# Reading an antibody interface, swap by swap

The target is a phage head closure protein from Epibacterium ulvae, possibly one domain of it: MHLIERVEFHSPLEERDRLGGRKPRWNSEFPTRAAFQYLRGGEKVLAGRIAGTQTLIATIRKSDLSDGVENSWMMLDRATGKEYAIRGIEPNRDKPRQYLDILCETVT

The starting binder is an antibody Fv: VH: EVQLVQSGAEVKKPGSSVKVSCKASGYSISKLIIHWVRQAPGQSLEWIGYILSEDDLEDYNQKFKNRATLTVDNPTNTAYMELSSLRSEDTAFYYCVNNKKVLYYWGQGTLVTVSS VL: DIQLTQSPSTLSASVGDRVTITCRASESLINPFGRSLTWFQQKPGKAPKLLMYAISNLASGVPSRFSGSGSGTEFTLTISSLQPDDFATYYCQQEWFFRLSFGQGTKVEVK

In silico complex, binder last:
Amino acid sequence: MHLIERVEFHSPLEERDRLGGRKPRWNSEFPTRAAFQYLRGGEKVLAGRIAGTQTLIATIRKSDLSDGVENSWMMLDRATGKEYAIRGIEPNRDKPRQYLDILCETVT
Amino acid sequence: EVQLVQSGAEVKKPGSSVKVSCKASGYSISKLIIHWVRQAPGQSLEWIGYILSEDDLEDYNQKFKNRATLTVDNPTNTAYMELSSLRSEDTAFYYCVNNKKVLYYWGQGTLVTVSS
Amino acid sequence: DIQLTQSPSTLSASVGDRVTITCRASESLINPFGRSLTWFQQKPGKAPKLLMYAISNLASGVPSRFSGSGSGTEFTLTISSLQPDDFATYYCQQEWFFRLSFGQGTKVEVK
């Protein structure tokens, strides 16, 4: 397994707007390297299906930094600028003590 | 809380190199995001780069990319910033800085003076 | 990379004055890729000290006379009633892709 992709993990931060409403922002938590496994999407019938929507598994090293990742966080692909919502976090099937598998889906 | 202790002041001649050290205590430095920042006397802060050695990650300010080298020595738990081809305008305090979320923990600074 | 410009560069004030420092970013900081604006205080011969984070949150141990506000490209740091300990240089700072940018600083000095 080669962790070649540069990614960043960001946690949500709530800030109030001028009307007292809450608006989310992102805190940069840590950069790391990942291996991407692109998943085959279901058949998409809409030509305007959200541009750049992808589902992938990002495998990253387990560490004190990555052990804090939560489903509310976001992963940023540094090379493409794509933002991914985190849908699931599990120990890697083959090396569960060394790696995490993060199920990611683009949202923009 | 991570404590960062830097090496002492240095006086260097133009054209030479300097290597500033930053020793962490209480935590493995290879797992820390370590930024290097400098400040010429009476001037603003200037970012040099960062290293996160456990993940083989480095990035540099383009201004310093060809002259600065960031490294980590795990046995001594020490980060290093080496700056080559020194000029008088490189005279500055050099800081190592650990970043965690929105918080920043600074070393005490190392004065590097470049003069003939 | 985002450039930060502070104004004024130097500010003369007396104890008890209300002081306002402005930081302008070259691009909007309400971007999901970047951190919110940070403020540091620096006294001569010392490393910068975290003052405020995420635009308006006080760092631990910072007196409530300090406040921060702003959005988009314009941010302010306010000292409601200047104290002797507040004569220092103040820097705004921002992080983008873990690259740091700093304002040029605002020196608050005795009038």

The site includes a target strand running from Trp26 to Arg33, with Arg6, Leu76, Arg78 and Glu83 nearby. Binder residues carry H: (heavy chain) or L: (light chain), target residues have no prefix, and each chain is numbered sequentially.

Nothing here has been assayed; every structure and every effect on binding is a model's prediction. Each round alters the reference, meaning the best design so far.

## Round 1: H:p.Leu57Phe

H:Leu57, in CDR-H2, packs against Arg6, Pro31, Thr32 and Arg33. Which is predicted to bind more tightly, the phenylalanine variant or the reference?

Result: The reference, by far. The variant cannot be placed confidently on the target, perhaps because the ring is too bulky here.

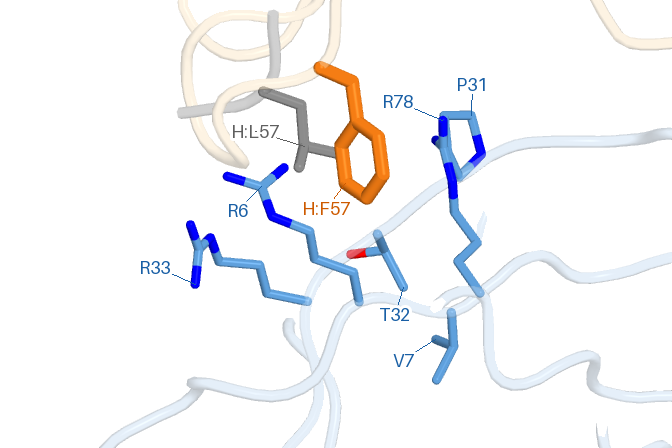
H:p.Leu57Phe near Arg6, Pro31, Thr32 and Arg33, with the old side chain gray, the new one orange and target residues blue. Dashes in these pictures mark polar contacts in a single prediction; only those that persist from model to model count as bonds in the text.

## Round 2: L:p.Arg35Gln

L:Arg35, in CDR-L1, rests on Ser28 and hydrogen-bonds to its backbone. Which way does predicted binding move with glutamine?

Result: It stays about flat, and the reference stands. Glutamine only grazes Lys23, but L:Phe33 gains Trp26 and L:Ala54 a backbone hydrogen bond to Arg25, which may compensate.

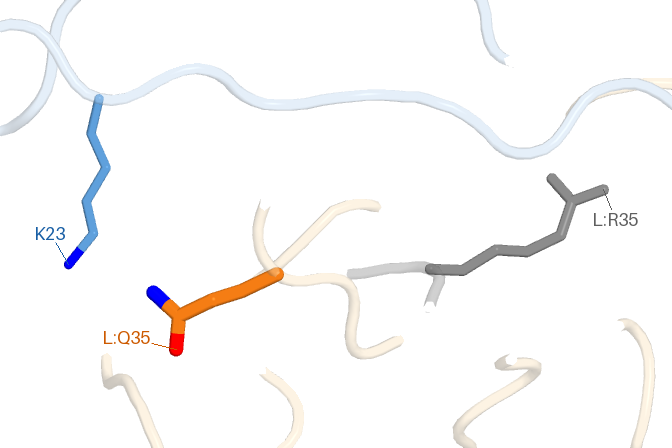
L:p.Arg35Gln near Lys23, with the old binder laid onto the new pose.

## Round 3: H:p.Glu58Trp and L:p.Phe97Val

H:Glu58, in CDR-H2, brushes Arg6, while L:Phe97, in CDR-L3, lies against Leu76 and Arg78. Should we expect this pair to boost binding?

Result: No, expect a steep decline. No reliable pose emerges. Added bulk at one position or lost packing at the other could be responsible.

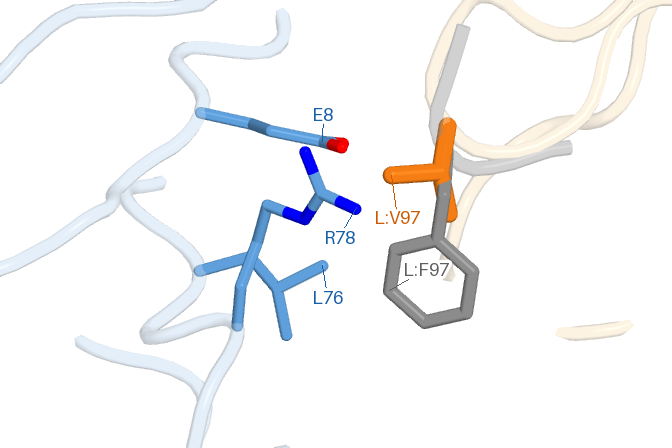
L:p.Phe97Val near Glu8, Leu76 and Arg78.

## Round 4: L:p.Asn57Tyr

L:Asn57, in CDR-L2, has no steady contact with the target. How would you describe tyrosine's predicted impact on binding?

Result: Positive, and this becomes the reference. Tyrosine packs on Leu13 and hydrogen-bonds to the Glu14 backbone, apparently reaching a loop that asparagine cannot. L:Ala54 gains a backbone bond to Arg25 and L:Phe97 gains Glu8, while H:Asp55 stops packing on Thr32.

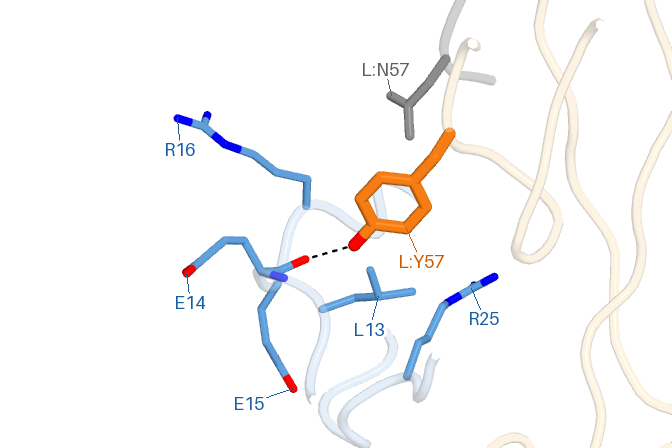
L:p.Asn57Tyr near Leu13, Glu14 and Arg25.

## Round 5: H:p.Leu52Asp and H:p.Asp59Met

In CDR-H2, H:Leu52 touches Leu65, and H:Asp59 forms a salt bridge with Arg78. Does the model favor the variant or the reference?

Result: The reference, overwhelmingly. The variant's placement is uncertain. One swap puts charge beside a hydrophobic residue and the other removes a charge partner; either could hurt.

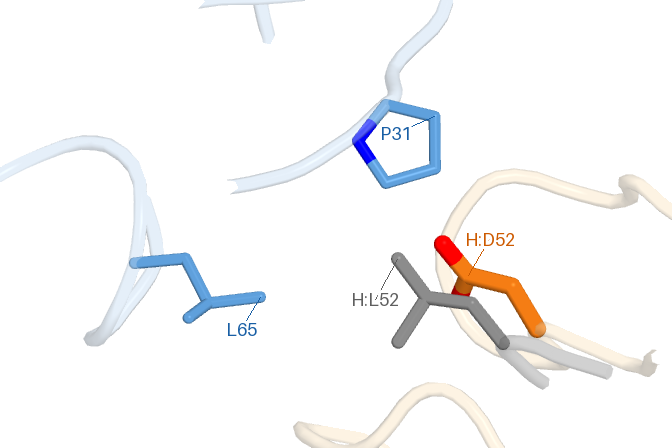
H:p.Leu52Asp near Pro31 and Leu65, with the variant laid onto the earlier pose.

## Round 6: L:p.Phe98Leu

L:Phe98, in CDR-L3, packs against Glu8, Ser28, Glu29, Phe30 and Pro31. In which direction does leucine send predicted binding?

Result: Sharply downward, with no dependable pose. Leucine is still hydrophobic, so the ring's broad, flat surface is probably what this stretch of strand needs.

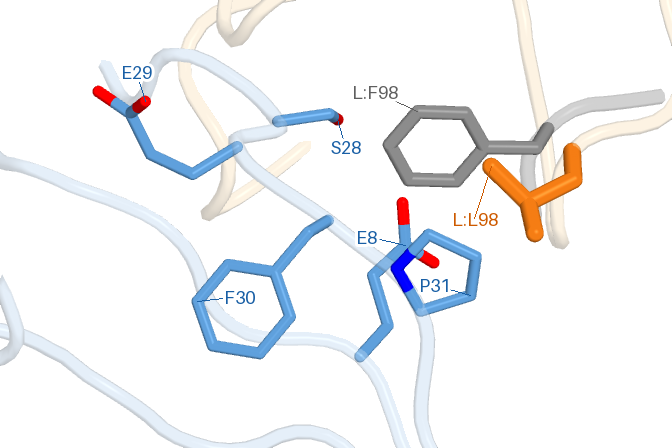
L:p.Phe98Leu near Glu8 and Ser28 through Pro31, with the variant laid onto the earlier pose.

## Round 7: H:p.Ile33Met

H:Ile33, in CDR-H1, sits against Phe30, Pro31 and Leu65. Should we expect methionine to boost binding?

Result: No, expect a large drop. Methionine keeps only Pro31, and L:Glu95 loses its hydrogen bond to Ser28. A flexible, unbranched chain seems to fill this space less well than compact isoleucine.

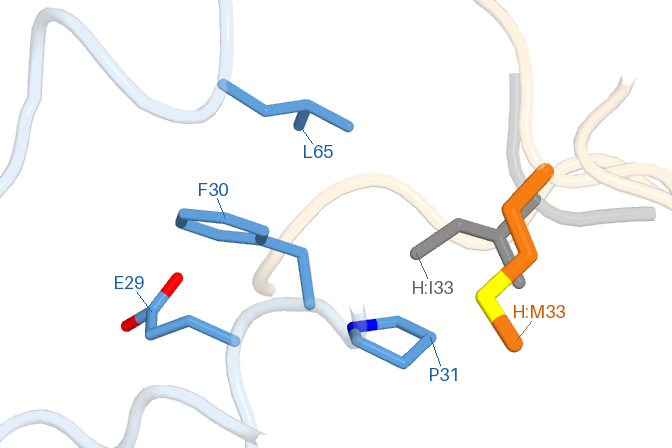
H:p.Ile33Met near Phe30, Pro31 and Leu65.

## Round 8: L:p.Phe97Glu

L:Phe97 now contacts Glu8, Leu76, Asp77 and Arg78. What impact is glutamate predicted to have?

Result: Negligible, so phenylalanine stays. Glutamate gives up Leu76 and Asp77 but still packs on Glu8 and Arg78, and forms a salt bridge with the latter. Charge pairing plausibly offsets the lost surface.

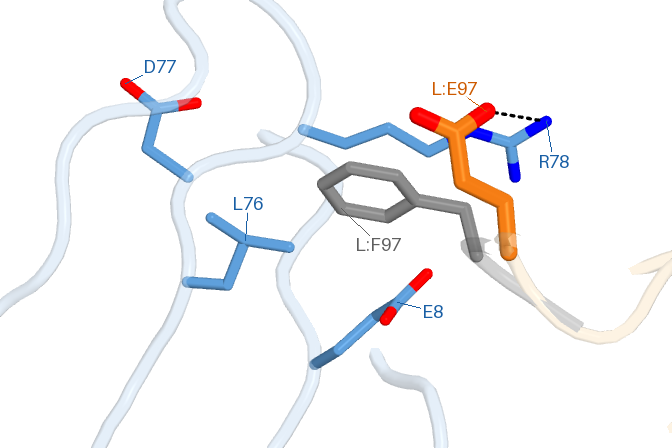
L:p.Phe97Glu near Glu8, Leu76, Asp77 and Arg78.

## Round 9: L:p.Phe33Val

L:Phe33, in CDR-L1, packs on Trp26, Met74 and Glu83, with a backbone hydrogen bond to His10. Which is modelled as the tighter binder, the valine variant or the reference?

Result: The variant, which becomes the reference. Valine settles against Leu76 and Glu83. A smaller side chain may seat the loop more comfortably, though the contacts alone do not explain the gain.

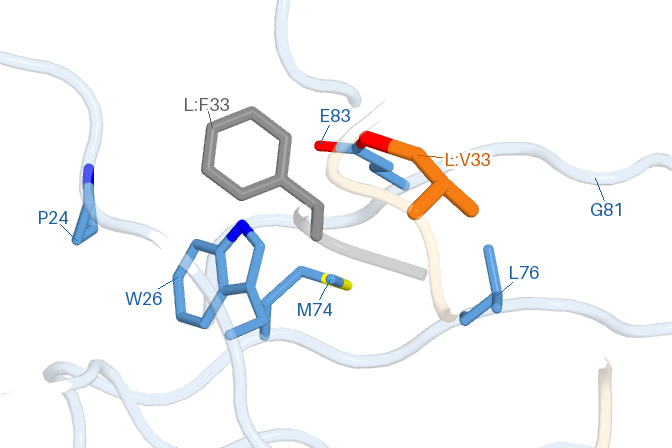
L:p.Phe33Val near Trp26, Met74, Leu76 and Glu83.

## Round 10: H:p.Ile33Asn and L:p.Glu95Tyr

H:Ile33 packs on Phe30 and Pro31. L:Glu95, in CDR-L3, hydrogen-bonds to Ser28 but lies near the like-charged Glu8. Where does predicted binding go with these swaps?

Result: Far downward, with no trustworthy pose. Asparagine brings polarity to a hydrophobic patch and tyrosine may disturb the Ser28 bond, but their effects cannot be separated.

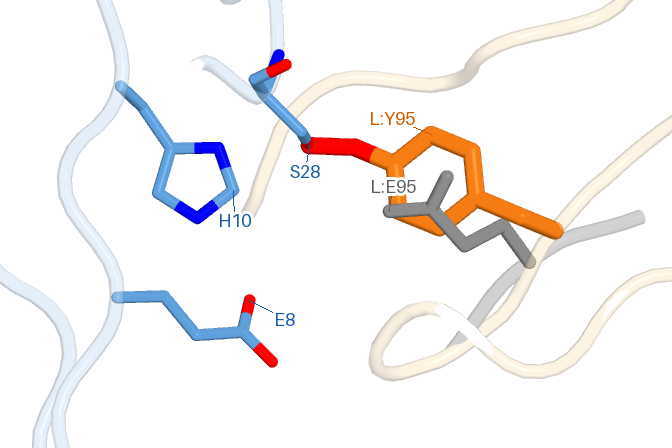
L:p.Glu95Tyr near Glu8, His10 and Ser28.

## Round 11: H:p.Glu58Tyr and L:p.Glu95Tyr

H:Glu58 still grazes Arg6, and L:Glu95 still bonds to Ser28 beside Glu8. Should we expect a boost from tyrosine at both?

Result: No, expect a severe decline. The model cannot settle on a complex. Both L:Tyr95 variants fare badly, as do both with a ring at H:58, but neither change is tested alone.

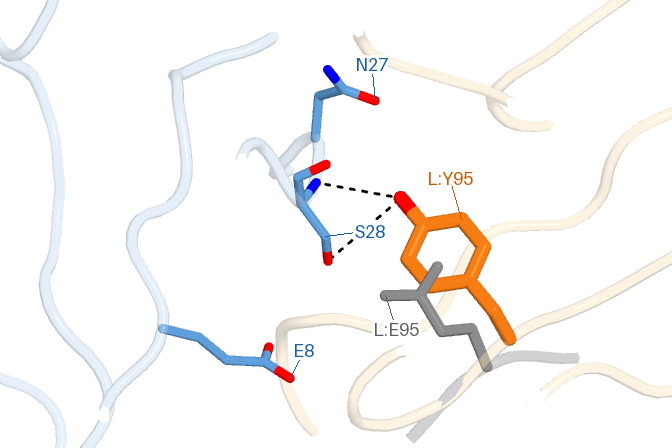
L:p.Glu95Tyr near Glu8, Asn27 and Ser28.

## Round 12: H:p.Leu57Val

H:Leu57 again lies against Arg6, Pro31, Thr32 and Arg33. How would you describe valine's predicted impact?

Result: Positive, and the swap is kept. Valine retains all but Arg33, which now forms a salt bridge with H:Asp56. H:Lys31 pairs with Asp64, while H:Asp55 loses its bridge to Arg61 and L:Tyr57 leaves Leu13. Together with round 1, this suggests a tight space that prefers a small side chain.

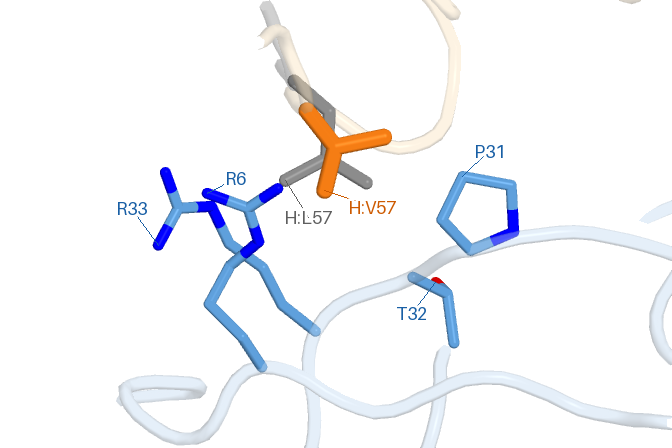
H:p.Leu57Val near Arg6, Pro31, Thr32 and Arg33.

## Round 13: H:p.Leu52Ile, L:p.Ile55Gln and L:p.Tyr57Lys

H:Leu52 packs on Pro31 and Leu65. In CDR-L2, L:Ile55 rests on Arg25 and L:Tyr57 bonds to the Glu14 backbone. Which should bind more tightly in the model, variant or reference?

Result: The reference, by a wide margin. The variant has no convincing pose. Each swap alters a residue that touches the target, so none can be singled out.

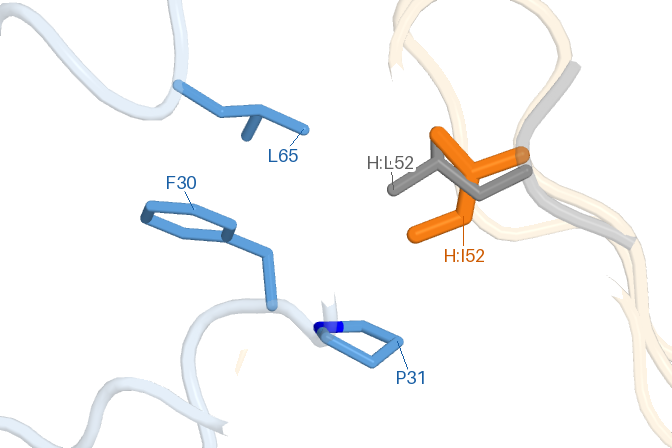
H:p.Leu52Ile near Phe30, Pro31 and Leu65.

## Round 14: L:p.Pro32Ser

L:Pro32, in CDR-L1, leans on Glu83. Which way does serine move predicted binding?

Result: Hardly at all, and proline stays. Serine makes no lasting contact, and L:Glu95 is no longer close to Glu8. The proline's packing appears dispensable.

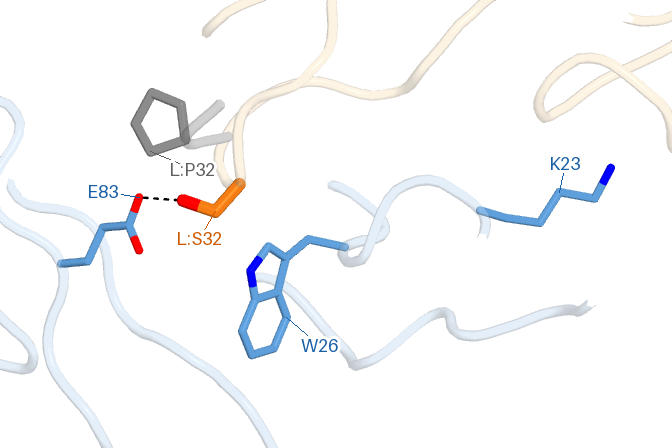
L:p.Pro32Ser near Lys23, Trp26 and Glu83.

## Round 15: H:p.Glu58Asp and H:p.Val102Asn

H:Glu58 lightly touches Arg6, and H:Val102, in CDR-H3, packs on Asn27. Should we expect this pair to boost binding?

Result: Yes, a boost is predicted, and both swaps carry forward. H:Asp58 makes a backbone hydrogen bond with Arg6, and H:Asn102 hydrogen-bonds to Asn27. L:Tyr57 regains Leu13, though H:Lys101 loses its bridge to Glu29 and L:Ile55 leaves Arg25. Short polar groups seem to suit these polar neighbors, but either swap could supply the gain.

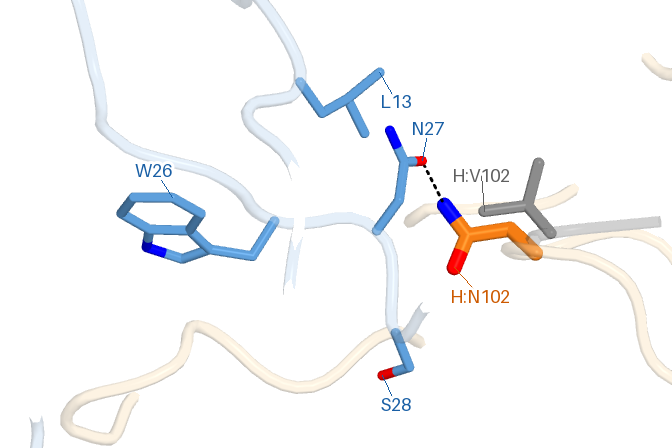
H:p.Val102Asn near Trp26, Asn27 and Ser28.

## Round 16: H:p.Asn99Gln, L:p.Asn31Gly and L:p.Pro32Gln

H:Asn99, in CDR-H3, has no stable target contact. In CDR-L1, L:Asn31 skims Glu83 and L:Pro32 packs on it. What is the predicted impact of the trio?

Result: Positive, giving a new reference. L:Gly31 makes a backbone hydrogen bond with Lys23, while H:Gln99 just reaches Ser28 and L:Gln32 brushes Glu83. H:Lys31 stops packing on Asp64. A more flexible CDR-L1 may help, though no swap is isolated.

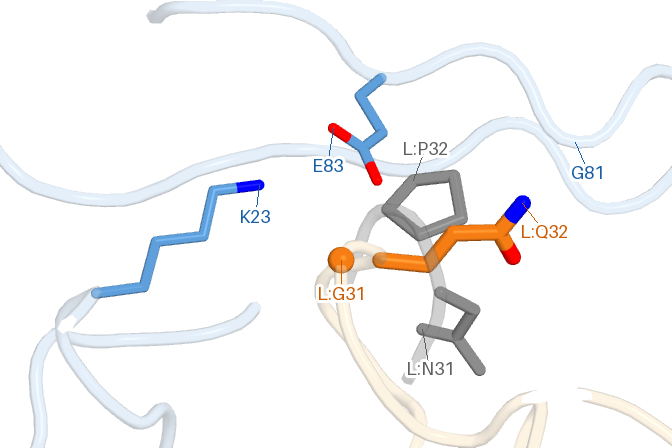
L:p.Asn31Gly and L:p.Pro32Gln near Lys23, Gly81 and Glu83.

## Round 17: L:p.Gly31Glu

L:Gly31 has its backbone bond to Lys23. Which is predicted to bind more tightly, the glutamate variant or the reference?

Result: Neither; they look about equivalent, so glycine stays. Glutamate finds no steady partner, and L:Val33 loses a backbone bond to Glu83. Neither backbone bond seems essential.

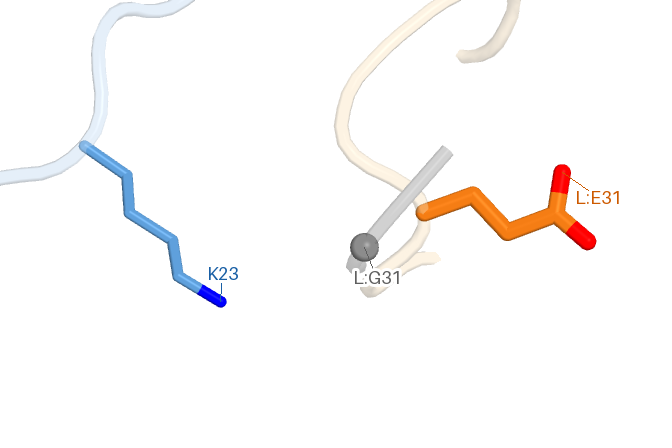
L:p.Gly31Glu near Lys23.

## The final design

The best design comes from round 16, with a confidently modelled interface and far better predicted binding than the start. It carries H:p.Leu57Val, H:p.Glu58Asp, H:p.Asn99Gln, H:p.Val102Asn, L:p.Asn31Gly, L:p.Pro32Gln, L:p.Phe33Val and L:p.Asn57Tyr.

Its sequence is: VH: EVQLVQSGAEVKKPGSSVKVSCKASGYSISKLIIHWVRQAPGQSLEWIGYILSEDDVDDYNQKFKNRATLTVDNPTNTAYMELSSLRSEDTAFYYCVNQKKNLYYWGQGTLVTVSS VL: DIQLTQSPSTLSASVGDRVTITCRASESLIGQVGRSLTWFQQKPGKAPKLLMYAISYLASGVPSRFSGSGSGTEFTLTISSLQPDDFATYYCQQEWFFRLSFGQGTKVEVK

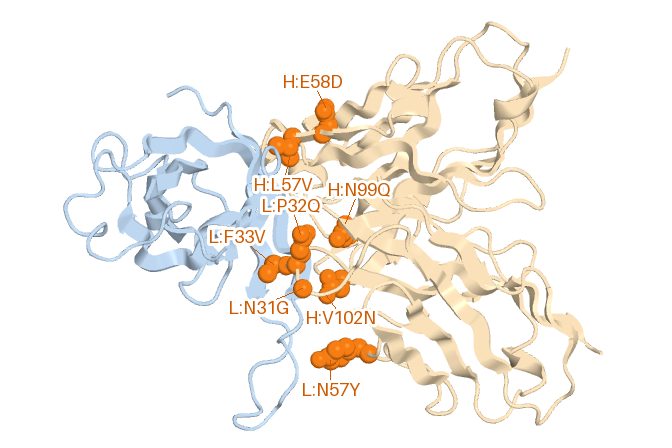
The final complex, with the target pale blue, the binder pale orange and side chains that differ from the start as orange spheres.

## What does this target want?

The predictions favor closely fitted hydrophobic packing around Phe30 and Pro31: an aromatic ring at L:98, branched isoleucine at H:33 and small valine at H:57. Toward the edges, they favor valine at L:33 beside Leu76 and Glu83, and tyrosine at L:57 to reach Leu13.

Polar contacts surround this core. In the final model, H:Asp56 pairs with Arg33, H:Asp59 with Arg78 and H:Lys31 with Asp64, while H:Asn102 bonds to the Trp26 and Ser28 backbone. Aspartate at H:58 and asparagine at H:102 are favored as a pair. L:97 accepts phenylalanine or glutamate, and L:31, L:32 and L:35 tolerate the single swaps tried.

The predictions argue against phenylalanine at H:57, methionine at H:33 and leucine at L:98. Rings at H:58 or L:95 and replacements for H:Leu52 also look risky, though that evidence comes only from combined swaps.